Interviewer: The target is the arsenical resistance operon repressor from Actinomycetes: MSAIAREQSTEGTQAMASGQECCSLSAGPLSSADAERSASMFKALGDPMRLRLLSHVAAQGCESVCACDLTEPLGISQPTVSHHMKRLVEAGLIVREQRGRWAHYSVVPEAFARLRQVLDLR

The starting nanobody, numbered sequentially along its chain, is: EVQLVESGGGLVQPGRSLTLSCAASGFAFRRYSMGWYRQAPGKQRELVAAIKGGATFYADSVKGRFTISRDNAKNSIYLQMNSLRPEDTALYYCAREDEYNDEDNIVWGQGTQVTVSS

This is the structural model for those sequences.
């Protein structure tokens, strides 16, 4: 192999050296508007109880969860559930549906896809 | 067959307390919203309180005075009625509610009379 082929036969070495790259955002820099939207979603998730509440809703996939089923597992009051869920709804992470007198919640899959994209390092 | 059997009604003086009970059978009790409704003479039946899972709902007229509770092991709901007023006089019904609040799908008990008078 020629000198270039020697570099190319060490291609595994050169490619392996360049193959160590892992640090660029797939979507590139955020616009001002996208940064504000994403920041509001991350801010809503910056609470341990809201993360736990979200995980209980998300564990049911695309099916909705009755607010009535969130109080006992988490040991919190009905007004506390309502307060936290309002924050998640306002951030666009979940949607609320009134079914008779009981509120139901389900995840917004597109919002989570956006969050994953914002943090997607390659 | 679904059965709802109320008990605990009676005559009491204003300001006193009374506890209603409803024993349920014939369905998967834990899954349903249950409620207490009442109907005074010449009036429409109205919601008093409802319970589903760990969540409760109260009519404004009874909030702070009445407490609904449920015992899934006994397939029962209860209504603790404190500070009773003459306006609380009514036939009280236990109900298995519909998820979409469709009154045609509510299952009713026979009712128990509560009379509050001097």
């Amino acid at each position: 192999m020629s000198a270039i082929a020697r570099e190319q036969s060490t291609e595994g070495t050169q490619a392996m050296a360049s193959g160590q790259e892992c640090c660029s955002l797939s979507a590139g820099p955020l616009s001002s508007a996208d940064a504000e939207r994403s920041a509001s979603m991350f801010k809503a998730l910056g609470d341990p109880m809201r993360l736990r509440l979200l995980s209980h809703v998300a564990a049911q996939g695309c099916e909705s969860v009755c607010a009535c089923d969130l109080t006992e597992p988490l040991g919190i009051s009905q007004p506390t559930v309502s307060h936290h869920m309002k924050r998640l709804v306002e951030a666009g992470l979940i949607v609320r549906e009134q079914r008779g007198r009981w509120a139901h919640y389900s995840v917004v899959p597109e919002a989570f896809a956006r969050l994953r994209q914002v943090l997607d390092l390659r | 067959e679904v059965q709802l059997v109320e008990s605990g009604g009676g005559l009491v003086q204003p300001g006193r307390s009374l506890t209603l009970s409803c024993a349920a059978s014939g369905f998967a009790f834990r899954r349903y919203s249950m409620g207490w409704y009442r109907q005074a003479p010449g009036k429409q039946r109205e919601l008093v309180a409802a319970i589903k899972g760990g969540a409760t709902f109260y009519a404004d007229s009874v909030k702070g005075r009445f407490t609904i509770s449920r015992d899934n092991a006994k397939n029962s709901i209860y209504l603790q009625m404190n500070s009773l007023r003459p306006e609380d006089t009514a036939l009280y019904y236990c109900a298995r509610e519909d998820e979409y609040n469709d009154e045609d799908n509510i299952v009713w008990g026979q009712g128990t009379q509560v009379t509050v008078s001097s």

Designer: All structures and binding effects here are computed, not measured.

Interviewer: The binder's Thr56 in CDR2 hydrogen-bonds through its backbone to target Gln78, and Glu97 in CDR3 forms a salt bridge with target Arg101. Is binding enhanced by T56E with E97A?

Designer: No, predicted binding is diminished, and no reliable pose emerges. Removing the salt bridge may be responsible, but the two mutations can't be separated.

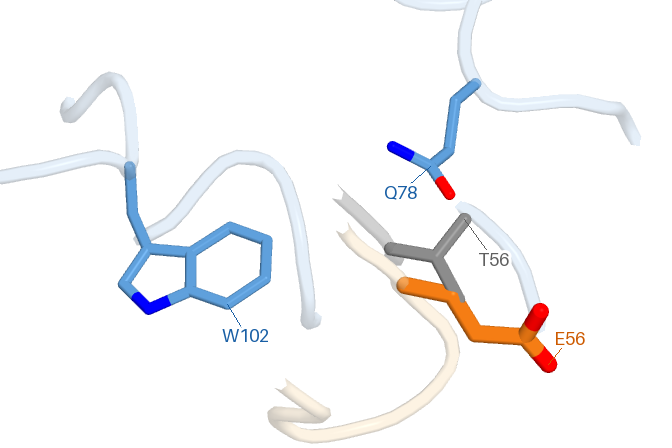
T56E beside target Gln78 and Trp102, with the old side chain gray, the new one orange and target residues blue. Dashes in these pictures mark polar contacts in a single prediction; the text counts only contacts that most of the models share.

Interviewer: Ser33 in CDR1 touches target Trp102 and hydrogen-bonds to it. Does S33F improve binding, or is it a liability?

Designer: It's a large predicted liability, with no dependable pose. Phenylalanine lacks the hydroxyl and probably crowds the tryptophan.

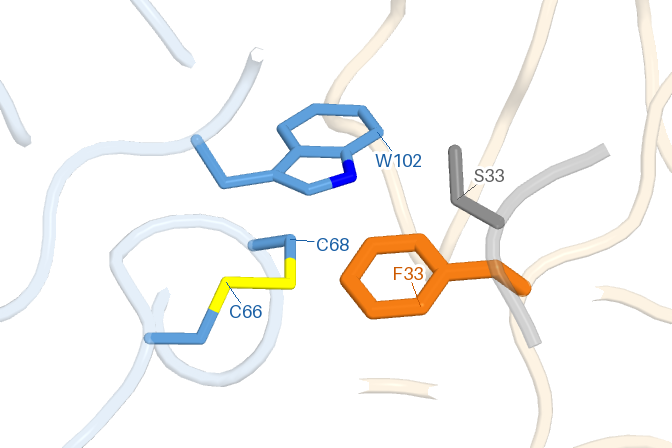
S33F with target Cys66, Cys68 and Trp102.

Interviewer: Would you expect S33L, replacing that same serine, to help engagement?

Designer: No, it should hinder it. The binder's placement is uncertain, but leucine also adds bulk and cannot replace the hydrogen bond.

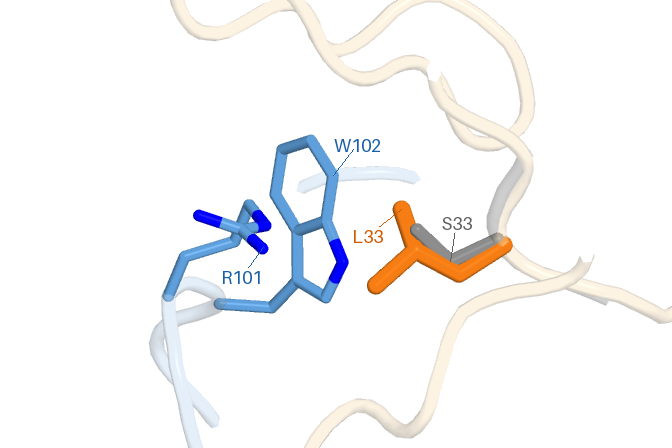
S33L overlaid on the earlier pose, with target Arg101 and Trp102.

Interviewer: Ala50 in CDR2 rests against target Arg101 and Trp102. Does A50V make a better or a worse binder?

Designer: A worse one, as modelled, without a clear pose. There may be room for little more than alanine's methyl group.

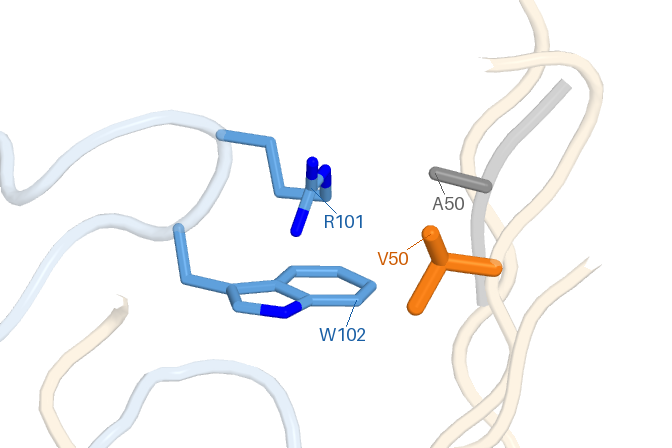
A50V with target Arg101 and Trp102.

Interviewer: Back at binder Thr56, whose backbone bonds to target Gln78, is binding enhanced by T56L?

Designer: No, it's predicted to diminish, and the pose is unresolved. Leucine could offer the same backbone bond, so that contact doesn't explain the loss.

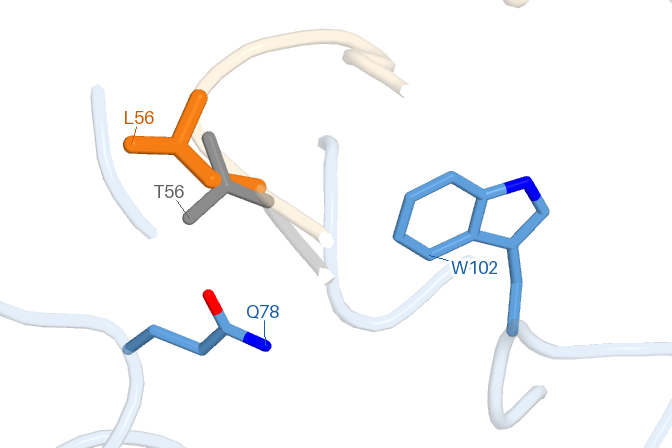
T56L with target Gln78 and Trp102.

Interviewer: Ala55 in CDR2 contacts target Cys68 and Trp102. Is A55M an improvement or a liability?

Designer: It improves predicted binding and is carried forward. Methionine keeps both contacts and adds target Ala67, Thr71, Gln78 and Val81. Its long, flexible side chain seems to fill a largely nonpolar pocket among these helical residues.

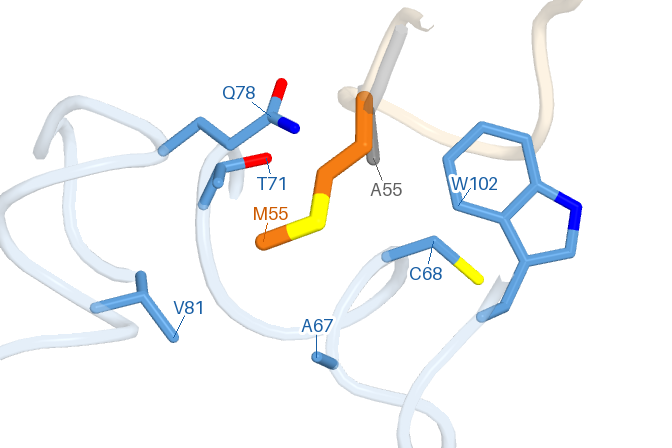
A55M with target Ala67, Cys68, Thr71, Gln78, Val81 and Trp102.

Interviewer: Would you expect M55V to help in that pocket?

Designer: No, it should greatly hinder engagement. Valine loses target Ala67, Thr71 and Val81, presumably because it is too short. The binder also loses hydrogen bonds from Ser33 to target Trp102 and from Tyr37 to target Arg101, plus Glu99's salt bridge with target Arg99.

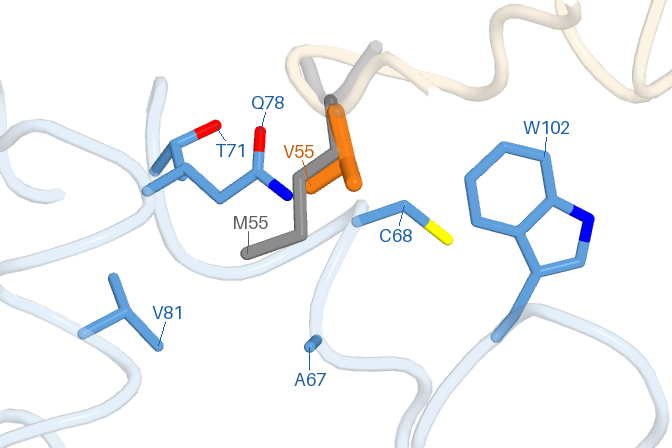
M55V with target Ala67, Cys68, Thr71, Gln78, Val81 and Trp102.

Interviewer: Lys52 in CDR2 lies against target Cys66, Cys68 and Trp102, while Asn101 in CDR3 grazes target Gly100 and Arg101. Is the K52G, N101Y mutant better or worse?

Designer: Far worse in the prediction, with no settled pose. Glycine may leave a gap, or tyrosine may be too bulky, and neither effect is isolated.

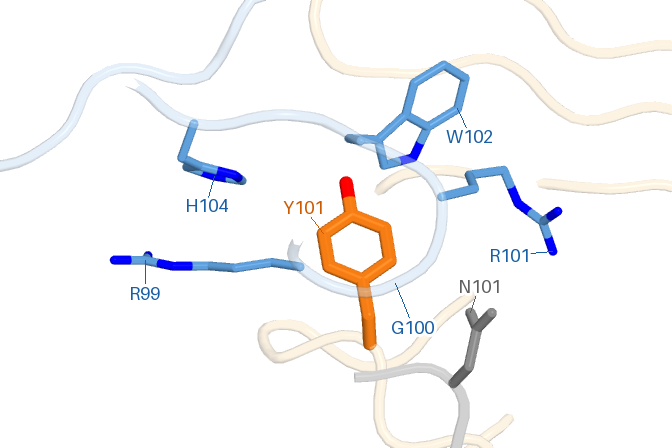
N101Y overlaid on the earlier pose, near target Gly100, Arg101 and Trp102.

Interviewer: Binder Glu99 pairs with target Arg99 and shares a backbone hydrogen bond with target Gly100. Is binding enhanced by E99D together with K52L, at the lysine beside the target's cysteines?

Designer: No, predicted binding is sharply diminished. With no trustworthy pose, I can only suggest that one or both shorter side chains miss their partners.

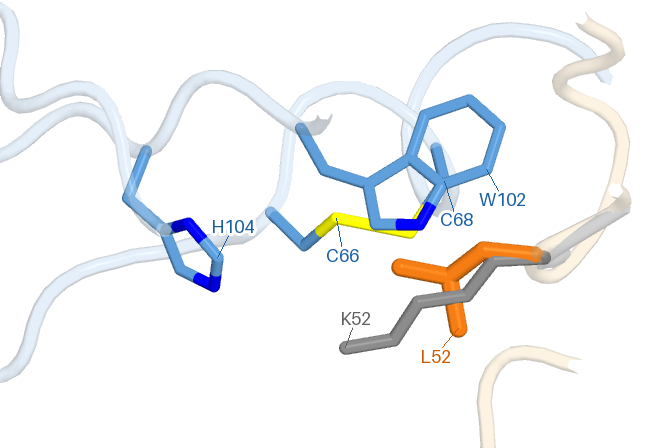
K52L overlaid on the earlier pose, with target Cys66, Cys68, Trp102 and His104.

Interviewer: Arg30 in CDR1 has no lasting target contact, while binder Met55 occupies the pocket. Does R30K with M55W improve binding, or is it a liability?

Designer: It's a large predicted liability. Lys30 stays uninvolved. Trp55 keeps the pocket contacts and hydrogen-bonds to target Ala67's backbone, and binder Ala50 regains contact with target Trp102. These contacts don't explain the drop, though the rigid ring may fit poorly.

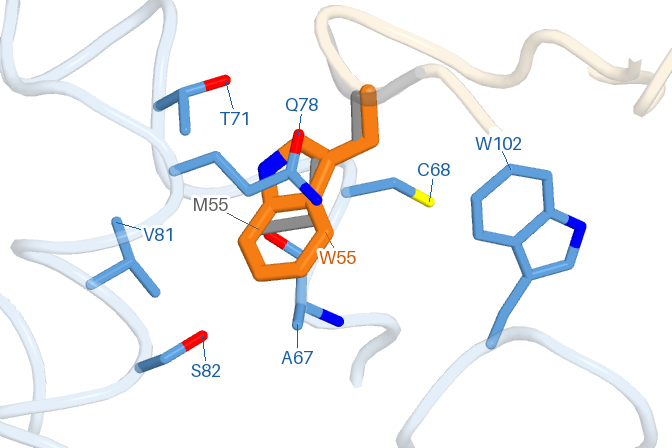
M55W with target residues including Ala67, Thr71, Val81 and Trp102.

Interviewer: In the best design so far, Ala50 touches target Arg101. Would you expect A50Y to help?

Designer: No, it should hinder engagement severely. No convincing pose appears, and as with valine, crowding is the likely cause.

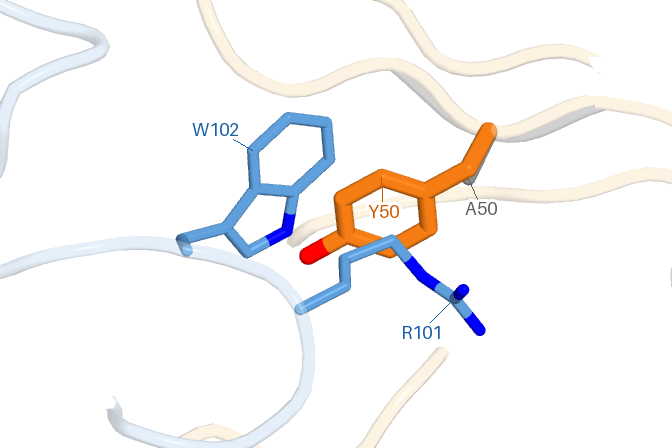
A50Y overlaid on the earlier pose, with target Arg101 and Trp102.

Interviewer: R30K with E99D changes the binder's uninvolved arginine and the glutamate paired with target Arg99. Is that better or worse?

Designer: Neither; predicted binding stays comparable, and neither mutation is kept. Lys30 still has no steady partner, and Asp99 only brushes target Arg99 and Gly100. That salt bridge seems dispensable, which casts suspicion on K52L and M55W in the earlier pairs.

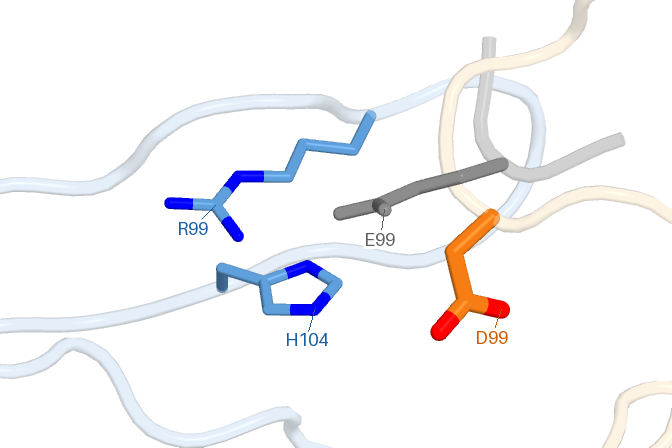
E99D with target Arg99 and His104.

Interviewer: Gly54 in CDR2 makes a backbone-to-backbone hydrogen bond with target Cys68. Is binding enhanced by G54I?

Designer: No, computed binding is greatly diminished, and the pose is uncertain. Such a close approach probably depends on glycine's small size or backbone freedom.

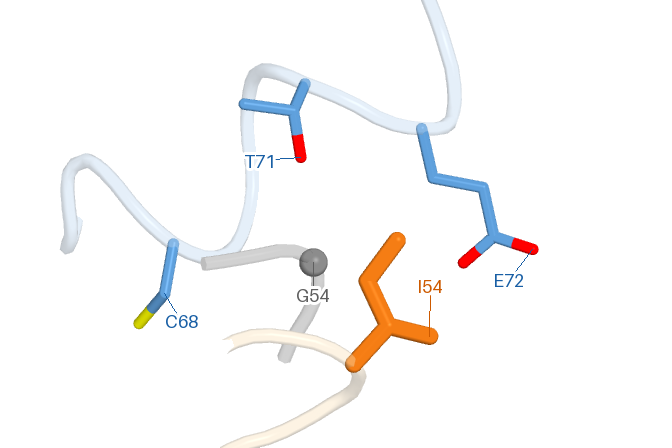
G54I with target Cys68, Thr71 and Glu72.

Interviewer: Ile51 in CDR2 only grazes target Trp102, as binder Asn101 does target Gly100 and Arg101. Is I51V with N101S an improvement or a liability?

Designer: It improves predicted binding, so both mutations join the best design so far. Val51 remains marginal, while Ser101 hydrogen-bonds to target Arg101. That bond may contribute, but the credit can't be divided.

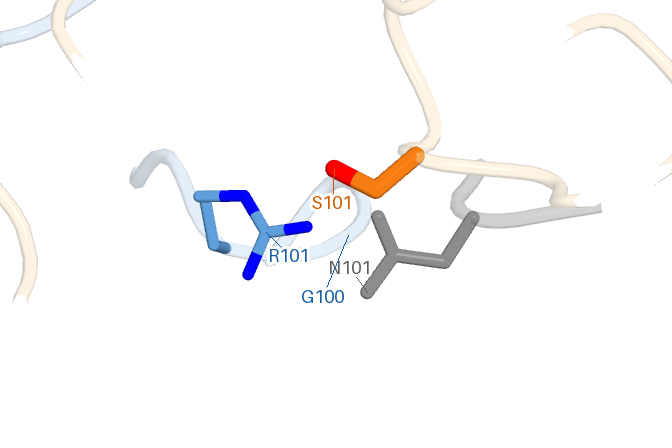
N101S with target Gly100 and Arg101.

Interviewer: Would you expect S101L, replacing the serine bonded to target Arg101, to help?

Designer: Yes, it should help, and it is carried forward. Leucine gives up the hydrogen bond and nestles against target Gly100 and Arg101. Nonpolar contact, perhaps along arginine's hydrocarbon stem, seems worth more here.

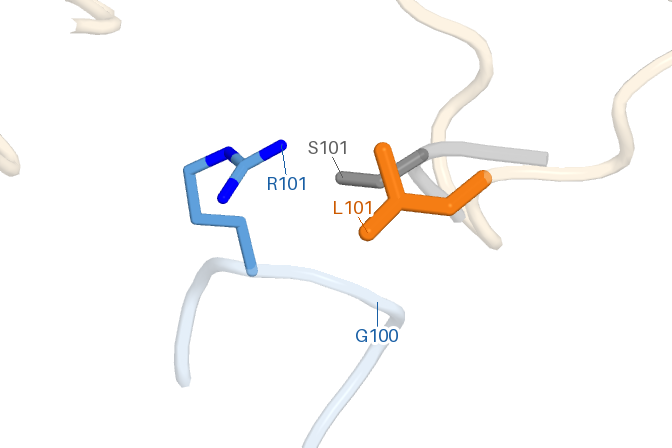
S101L with target Gly100 and Arg101.

Interviewer: Binder Ser33 still hydrogen-bonds to target Trp102. Does S33Y make a better or a worse binder?

Designer: A far worse one, as modelled. Tyrosine touches target Trp102 but bonds to target His104 instead. Binder Glu99 also engages that histidine, and binder Lys52 trades target Cys66 for a salt bridge with target Asp69. The bulk apparently forces a less favorable arrangement despite the new bonds.

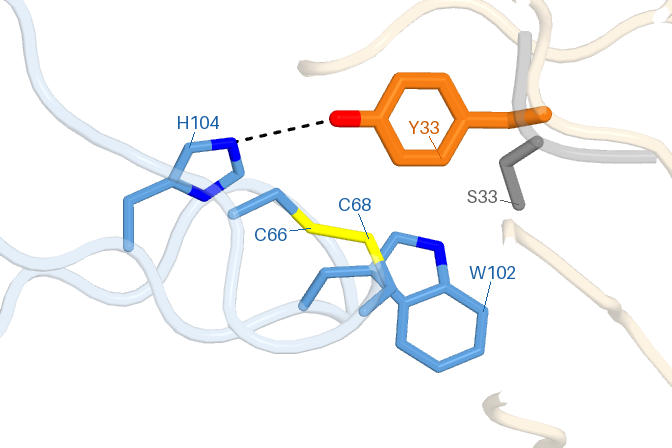
S33Y with target Cys66, Cys68, Trp102 and His104.

Interviewer: Binder Gly54 bonds to target Cys68, and Met55 fills the adjoining pocket. Is binding enhanced by G54F with M55Y?

Designer: No, it's predicted to fall steeply. Tyr55 retains the pocket contacts, while Phe54 meets target Glu72 and loses the backbone bond. That loss or a poorly fitting ring could be responsible.

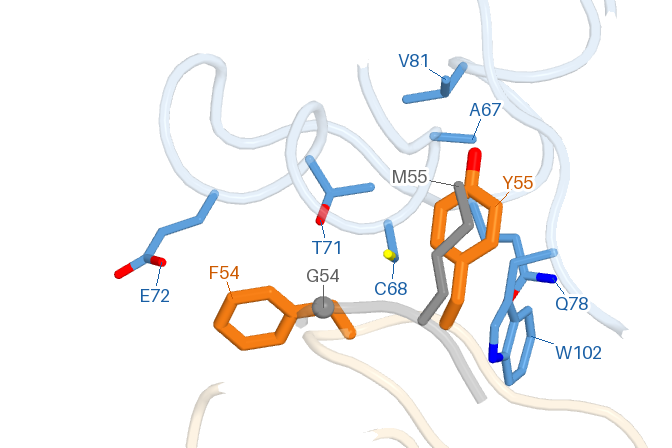
M55Y and G54F with target residues including Cys68, Glu72, Val81 and Trp102.

Interviewer: Binder Lys52 contacts target Cys66, Cys68 and Trp102. Does K52L alone improve binding, or is it a liability?

Designer: It's a predicted liability. Leucine keeps target Cys68 and Trp102 but loses Cys66, suggesting that lysine's length matters.

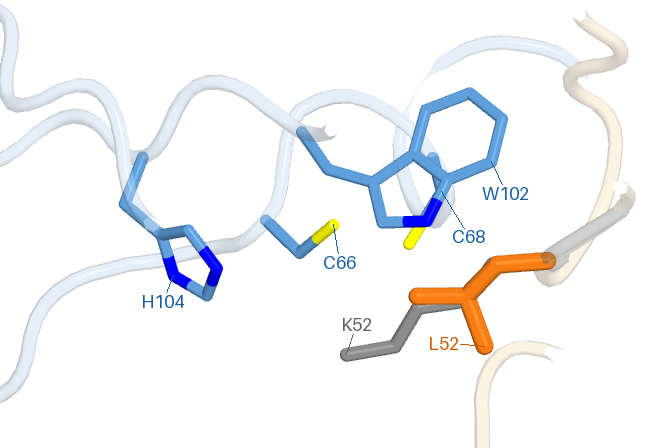
K52L with target Cys66, Cys68, Trp102 and His104.

Interviewer: Which design comes out best overall?

Designer: The one carrying I51V, A55M and N101L. It is predicted to bind far better than the start, with moderate confidence in its interface. Its sequence is: EVQLVESGGGLVQPGRSLTLSCAASGFAFRRYSMGWYRQAPGKQRELVAAVKGGMTFYADSVKGRFTISRDNAKNSIYLQMNSLRPEDTALYYCAREDEYLDEDNIVWGQGTQVTVSS

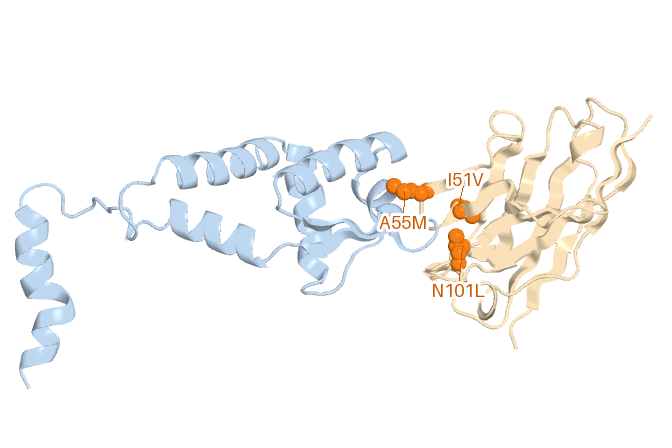
The whole final complex, with the target pale blue, the binder pale orange and side chains that differ from the start as orange spheres.

Interviewer: What does this target want from a binder?

Designer: The predictions favor a close fit around target Arg101 and Trp102. On the binder, that means a small hydrogen-bonding Ser33, a compact Ala50 and a long Lys52. Binder Tyr37 and Glu97 give the arginine polar partners, while Leu47 and Phe57 add packing, though none of these is varied alone.

Against the target's helices, the predictions favor binder Gly54 and Thr56, both making backbone bonds, and a flexible, nonpolar Met55 in the pocket. In CDR3, leucine is preferred to serine at 101, and Glu99's salt bridge looks optional.

They argue against enlarging binder positions 33, 50 or 54, against shortening 52 or 55, and probably against aromatic rings at 55, even when a larger side chain adds contacts.